Interviewer: A phenylalanine sits just past a helix on our target, a transcriptional regulator from an Armatimonadota bacterium, or possibly one domain of it. The binder is a nanobody, numbered sequentially along its chain.

Target: MKLLTIIYDSGIDETMMDLVESLGVSGWTKLSDLLGSGGRGPKLNSAIFPGTNHLLLVAVPDDQVERIRLALRRLQSEFRLKPGITLLCQDVEMLP

Starting nanobody: QVQLVESGGGLVQPGGSLRLSCAASGFTFRITRRGWYRQAPGKQRELVARFTMFGVIDYADSVKGRFTISGDNAKNTVYLQMNSLKPEDTAVYYCNARAQDDDYNYGTYYYWGQGTQVTVSS

This is the structural model for those sequences.
């Protein structure tokens, strides 16, 4: 079992959620309107540093990780100004 | 100039069929979702059917098994095949599109057609 952490520009949220649904992911948890700083500079939801990120937590079988990774990179390429999408993957055990 | 143009509405007897069409033109943003909504007199506008750019289709429970949404990318057109029509399907049917700005602000925009009347009565 893998835990995927998907951090992305909040501006693509509706399209991201359509993608997640199309992948048949059984469940997710979202943290919305997050502040942060990365390779694309600060996102502080302010006039000088506008924007926020959302974060999805998704637990999936190991054999689904590559399919989801490729789908996220394809989504990212659908935009002329490439949105930030960070994908982190961790081993996890889902307890009963 | 962005346009959604519906066609194919009309008067039909109960049990009959109609096919609605919605042609899209003038979009400079990527269309990420297309669908049909309807509004009967005195009621709120409700989802009938929609699909996303990823191929997920969603139907209202009241139309499942009777209505089919489909698309023709070459004509930039979406269809709603309506079979086994009932009087409660009487409404103005609206085409809808969601488009995503692929520039700096990643804006999301919603567009509506003018509507086409569907009347089911004996």
């Amino acid at each position: 079992m893998k835990l995927l952490t998907i951090i992305y520009d909040s501006g693509i949220d509706e399209t991201m959620m359509d993608l997640v649904e199309s992948l048949g992911v059984s469940g997710w948890t979202k943290l919305s309107d997050l502040l942060g700083s990365g390779g694309r500079g600060p996102k502080l939801n302010s006039a000088i540093f506008p924007g926020t990120n959302h974060l999805l937590l998704v637990a999936v079988p190991d054999d689904q990780v590559e399919r989801i990774r490729l789908a996220l990179r394809r989504l990212q390429s659908e935009f002329r100004l490439k949105p930030g999408i960070t994908l982190l993957c961790q081993d996890v055990e889902m307890l009963p | 100039q962005v346009q959604l143009v519906e066609s194919g509405g009309g008067l039909v007897q109960p049990g009959g069929s109609l096919r609605l069409s919605c042609a899209a033109s003038g979009f400079t943003f990527r269309i990420t979702r297309r669908g049909w909504y309807r509004q009967a007199p005195g009621k709120q506008r409700e989802l009938v059917a929609r699909f996303t750019m990823f191929g997920v289709i969603d139907y209202a429970d009241s139309v499942k098994g009777r209505f089919t949404i489909s698309g023709d990318n070459a004509k930039n057109t979406v269809y709603l095949q309506m079979n086994s029509l009932k009087p409660e399907d009487t409404a103005v049917y609206y085409c809808n599109a969601r488009a995503q700005d692929d520039d700096y602000n990643y804006g999301t925009y919603y567009y509506w057609g003018q509507g086409t009347q569907v009347t089911v009565s004996s």

What surrounds that phenylalanine?

Designer: F79 begins a target loop running through P83, beside helices carrying the acidic E14, D18, E21 and E78. All structures and binding outcomes here are computed, not measured.

Interviewer: In the binder's CDR2, T52 rests against the target's D18. What about T to Y at position 52?

Designer: The calculation disfavors it and finds no reliable pose. The ring may be too bulky there.

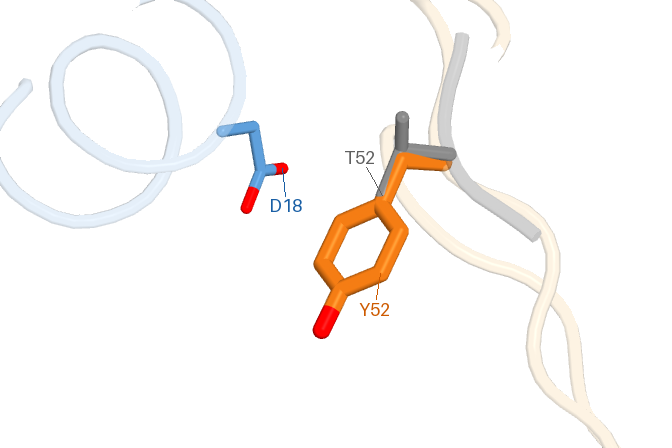
T to Y at position 52 beside the target's D18, with the old side chain gray, the new one orange and target residues blue. Here and below, any dashes link polar atoms that lie close in one sampled model; the text counts only contacts that most of the models share.

Interviewer: The binder's F54 covers the target's T15, D18, L19, S22 and L75, while its D102, in CDR3, lies against F79 and R80, sharing a backbone hydrogen bond with R80. Suppose F to W at position 54 and D to V at position 102.

Designer: Predicted affinity falls, and the pose becomes uncertain. Tryptophan might crowd the helices, but either mutation could be responsible.

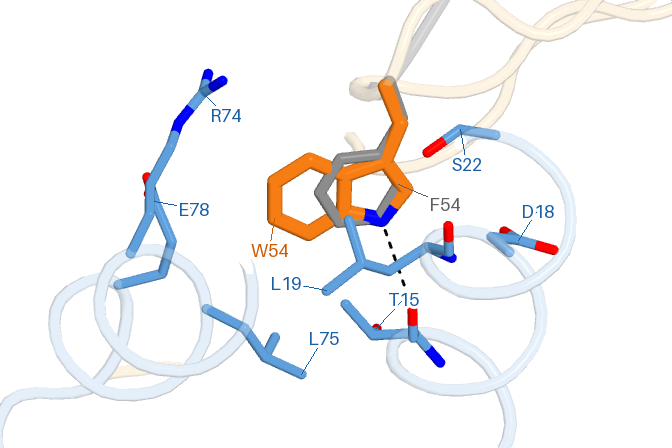
F to W at position 54, with the target's T15, D18, L19, S22 and L75.

Interviewer: At the same sites, F to I at position 54 and D to Q at position 102?

Designer: That is predicted to impair binding, with no dependable pose. Isoleucine lacks the ring's broad face, though its effect isn't isolated.

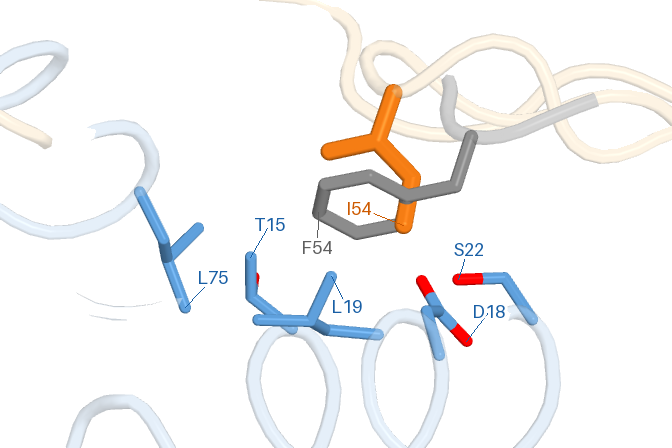
F to I at position 54 near the target's T15, L19 and L75.

Interviewer: And F to D at position 54 alone?

Designer: It is disfavored, and the model cannot place the binder convincingly. Aspartate probably suits neither the target's leucines nor the negative D18.

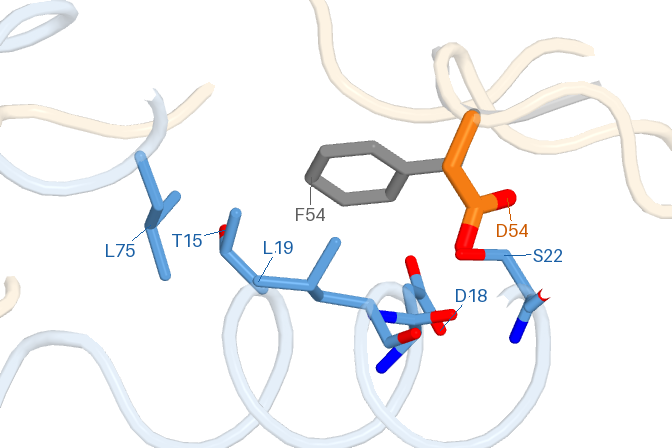
F to D at position 54, laid onto the earlier design's pose, with the target's D18, L19 and L75.

Interviewer: The binder's Y106 contacts the target's G11, I12 and P83 and hydrogen-bonds to the L81 backbone. What of Y to E at position 106 with F to M at position 54?

Designer: The pair is predicted to destabilize the complex, leaving the pose unresolved. Losing either ring could cost nonpolar contact. The starting nanobody remains the best design so far.

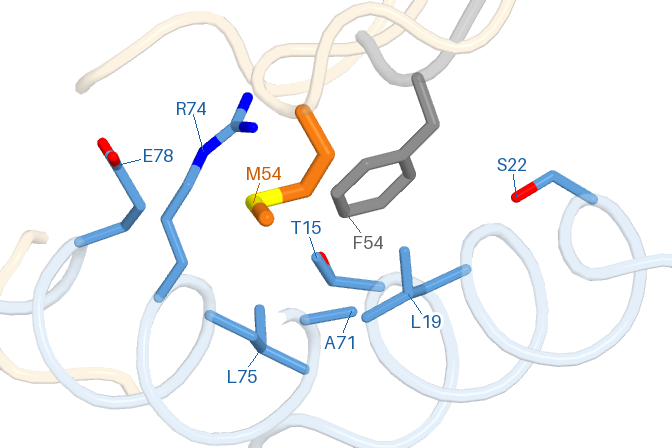
F to M at position 54 among the target's T15, L19, S22 and L75.

Interviewer: Back against the target's F79 and R80, how does D to T at position 102 fare?

Designer: Predicted affinity rises sharply, making this the best design so far. T102 packs against F79 and forms backbone hydrogen bonds with both R80 and L81. The binder's Y106 gains contact with D9, while its Q100 loses a bond to G11. Shedding a negative charge near E78 may help the loops pair.

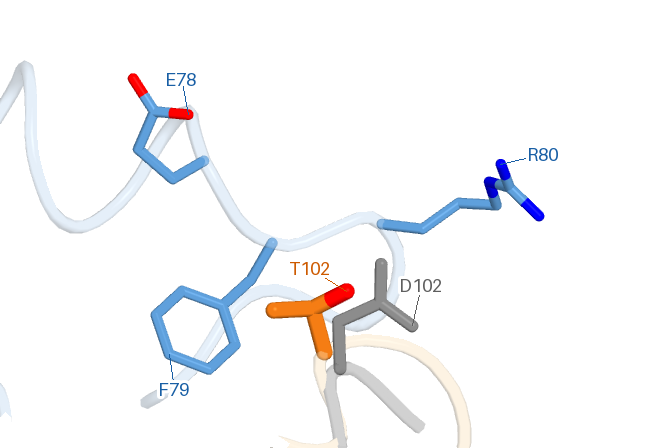
D to T at position 102, with the target's E78, F79 and R80.

Interviewer: In that design, CDR1's R30 forms a salt bridge with the target's E78. Take R to G at position 30, plus T to Q at position 102, against F79.

Designer: The calculation disfavors this variant. Q102 keeps threonine's contacts, and the binder gains links from R33 to D18 and Q100 to G11. G30 makes no lasting contact, so leaving E78 may be the cost, though glutamine could contribute.

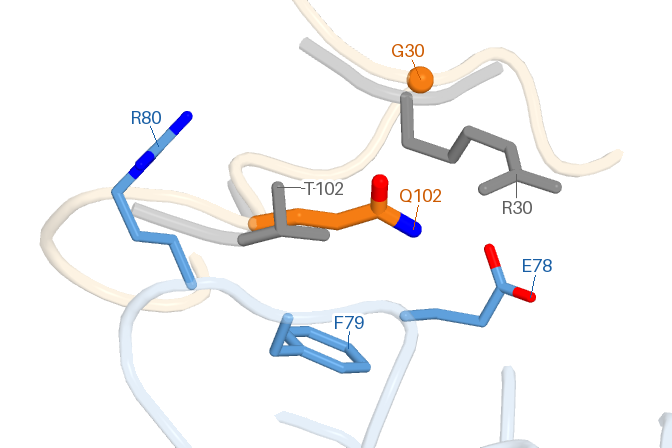
T to Q at position 102 and R to G at position 30, with the target's E78, F79 and R80.

Interviewer: The binder's Q100 hydrogen-bonds to the target's T15 and touches F79. What does Q to A at position 100 do?

Designer: It is predicted to impair binding severely, and no trustworthy pose emerges. Alanine presumably cannot bridge helix and loop as glutamine does.

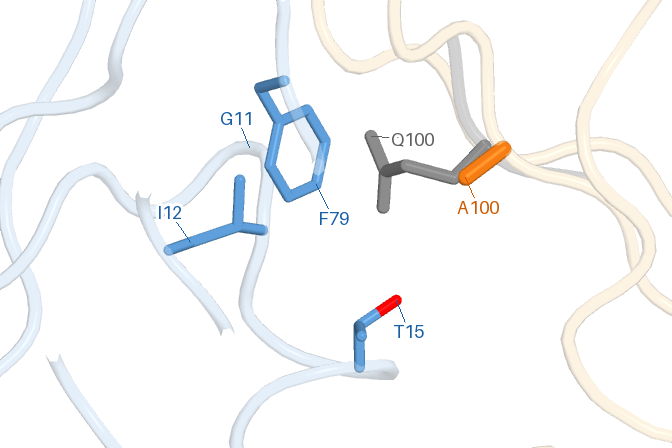
Q to A at position 100, with the target's T15 and F79.

Interviewer: The binder's R98 touches the target's E14 and pairs with D18. Consider R to G at position 98, with T to S at position 102, beside F79.

Designer: Predicted affinity falls steeply, and the binder's placement is uncertain. Glycine removes a charge partner and may loosen CDR3, while serine offers less packing surface. Either could matter.

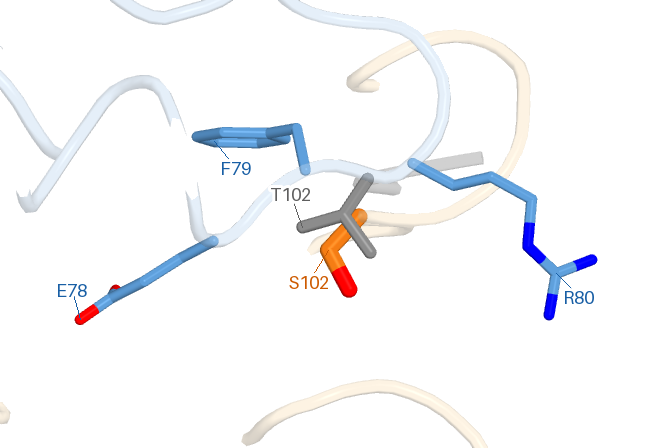
T to S at position 102 by the target's E78, F79 and R80.

Interviewer: The binder's T32 grazes the target's T15 and D18. Y106 now lies among D9, G11, I12, F79, L81 and P83, bonding to the L81 and K82 backbones. How about T to V at position 32 and Y to W at position 106?

Designer: Together they are predicted to destabilize the complex. V32 stays marginal, and the binder's R98 gains a bond to E14's backbone. W106 adds packing against K82 but loses the hydrogen bond to it, which may matter more.

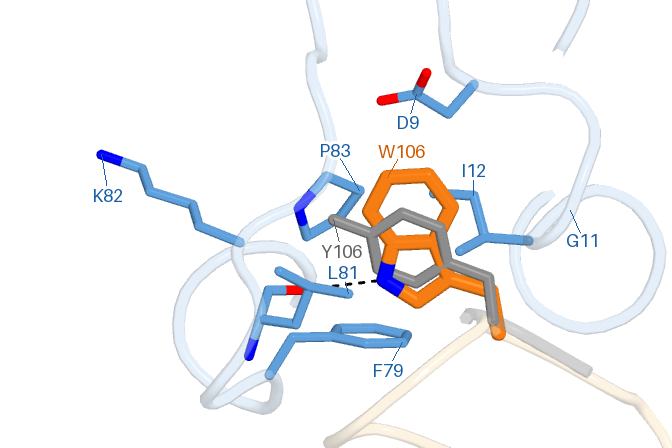
Y to W at position 106, with the target's I12, F79, L81, K82 and P83.

Interviewer: In CDR3, G107 has no consistent target contact, and T108 brushes G11 and E14. What follows from G to R at position 107 and T to V at position 108?

Designer: The calculation favors them, and both carry forward in the best design so far. R107 stays off the target, V108 just skims E14, and the binder's Q100 regains its bond to G11. These contacts don't readily explain the gain.

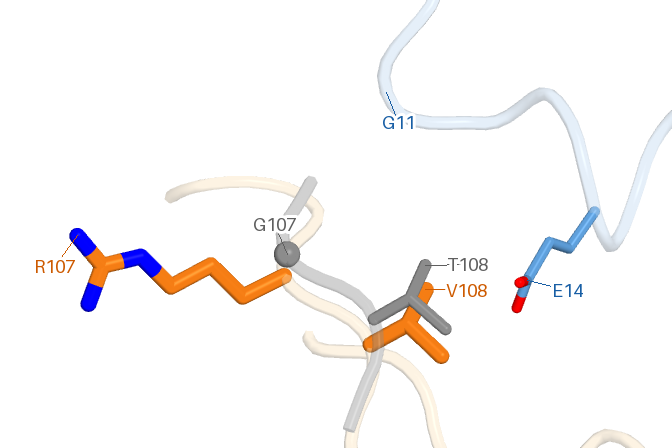
T to V at position 108 and G to R at position 107, with the target's G11 and E14.

Interviewer: The binder's R30 still pairs with the target's E78, and its V56 rests on E21 and S22. Now R to L at position 30 and V to T at position 56?

Designer: This is predicted to improve binding and becomes the best design so far. L30 packs against E78, while T56 hardly reaches the target. The binder's T32, T102 and V108 gain packing on T15, E78 and E14, respectively. Links from M53 to E78 and Q100 to G11 go, as does a salt bridge from R98 to E14. The binder may seat better overall, but neither mutation can take sole credit.

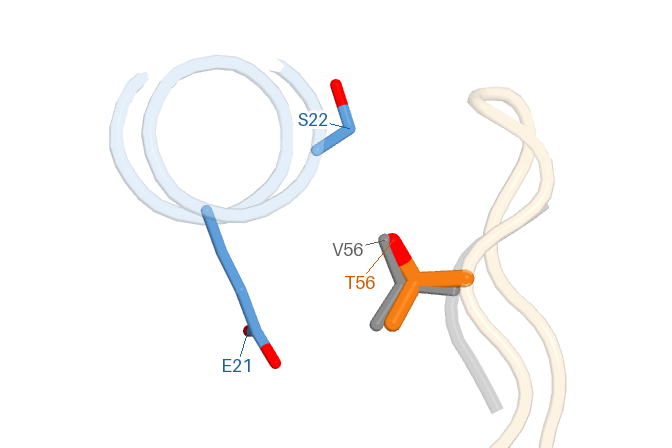
V to T at position 56, with the target's E21 and S22.

Interviewer: In CDR2, D58 sits near the target's similarly charged E21. What about D to R at position 58?

Designer: Predicted affinity is essentially unchanged, so D58 stays. R58 and the binder's R50 both form salt bridges with E21, and T56 packs against it. Perhaps water competes for these charges, limiting their value.

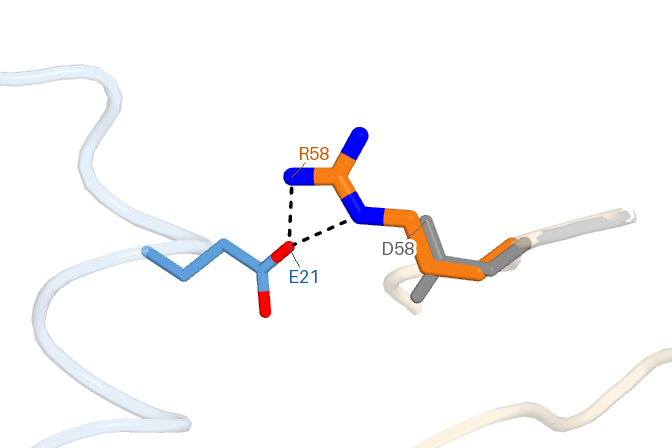
D to R at position 58 next to the target's E21.

Interviewer: With L30 on the target's E78 and Y106 bonded to its L81 and K82 backbones, suppose L to F at position 30 and Y to F at position 106.

Designer: They are strongly disfavored by the calculation. F30 still touches E78, but F106 loses both hydrogen bonds and the L81 contact. Packing by the binder's T32 and V108 disappears, as does T102's on E78. I suspect the missing hydroxyl, though F30 may share the blame.

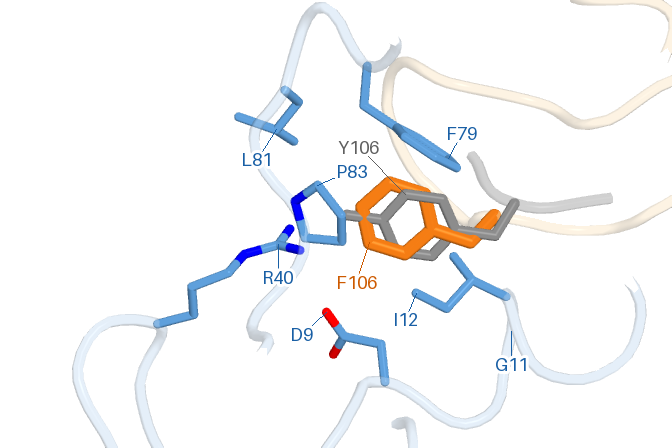
Y to F at position 106 amid the target's D9, I12, F79, L81 and P83.

Interviewer: R98 meets the target's E14 and D18, and T102 its E78 and F79. And R to N at position 98 with T to I at position 102?

Designer: Predicted binding holds about level, so neither is kept. N98 gives up the D18 salt bridge but hydrogen-bonds to E14. I102 packs against F79 and R80, retaining both backbone bonds. Y106 loses packing on L81, while the binder's T28, R33 and M53 gain contacts, possibly compensating.

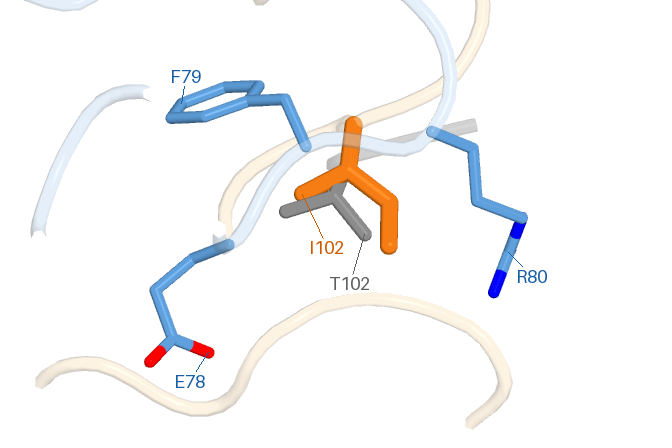
T to I at position 102, with the target's E78, F79 and R80.

Interviewer: T52 still rests on the target's D18, and T56 skims E21 and S22. What happens with T to E at position 52 and T to K at position 56?

Designer: The complex is predicted to be greatly destabilized. K56 packs against E21, and D58 no longer sits close to it, but T102 loses E78. E52 presses a negative charge against D18, the likeliest cause.

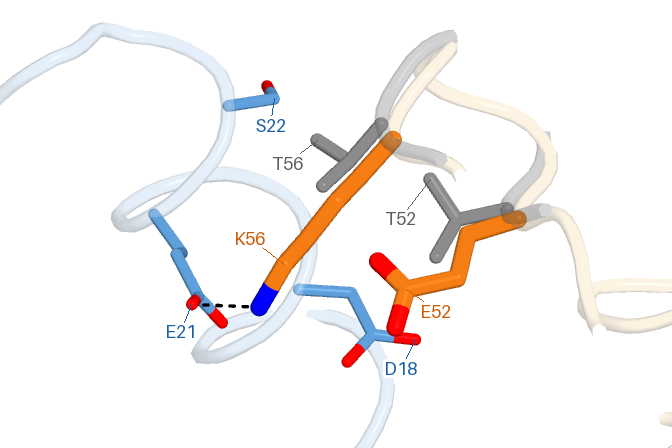
T to E at position 52 and T to K at position 56, with the target's D18, E21 and S22.

Interviewer: Which design is best overall?

Designer: The one carrying L30, T56, T102, R107 and V108. The calculation favors it greatly over the start and models its interface confidently.

Final nanobody: QVQLVESGGGLVQPGGSLRLSCAASGFTFLITRRGWYRQAPGKQRELVARFTMFGTIDYADSVKGRFTISGDNAKNTVYLQMNSLKPEDTAVYYCNARAQDTDYNYRVYYYWGQGTQVTVSS

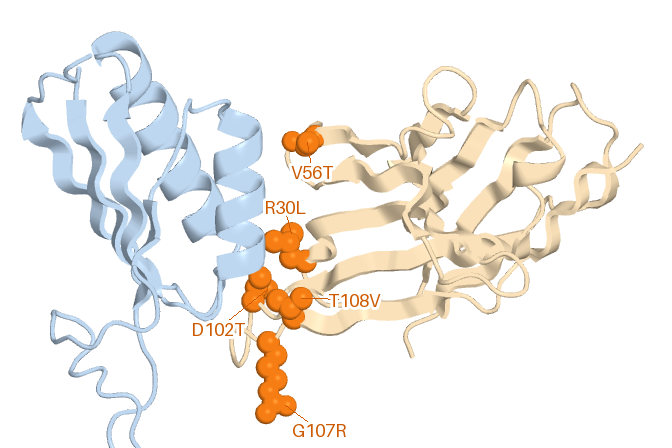
The whole final complex, with the target pale blue, the binder pale orange and side chains that differ from the start as orange spheres.

Interviewer: What does this target want from a binder?

Designer: Along the target's F79 loop, the predictions favor an uncharged residue at binder position 102, particularly threonine, pairing backbones with R80 and L81. They favor glutamine at 100, spanning T15 and F79, and tyrosine at 106, combining packing with hydrogen bonds. On the helices, they favor phenylalanine at 54 over L19, a small neutral residue at 52, and leucine at 30 against E78. The evidence at 30 and 106 comes only from paired mutations.

The binder's R33 and R98 meet D18, and its D103 meets R80, but R98 appears replaceable in one combination, and extra salt bridges to E21 bring no clear predicted gain. The predictions argue against bulk at 52, a truncated side chain at 100, and acidic residues facing D18.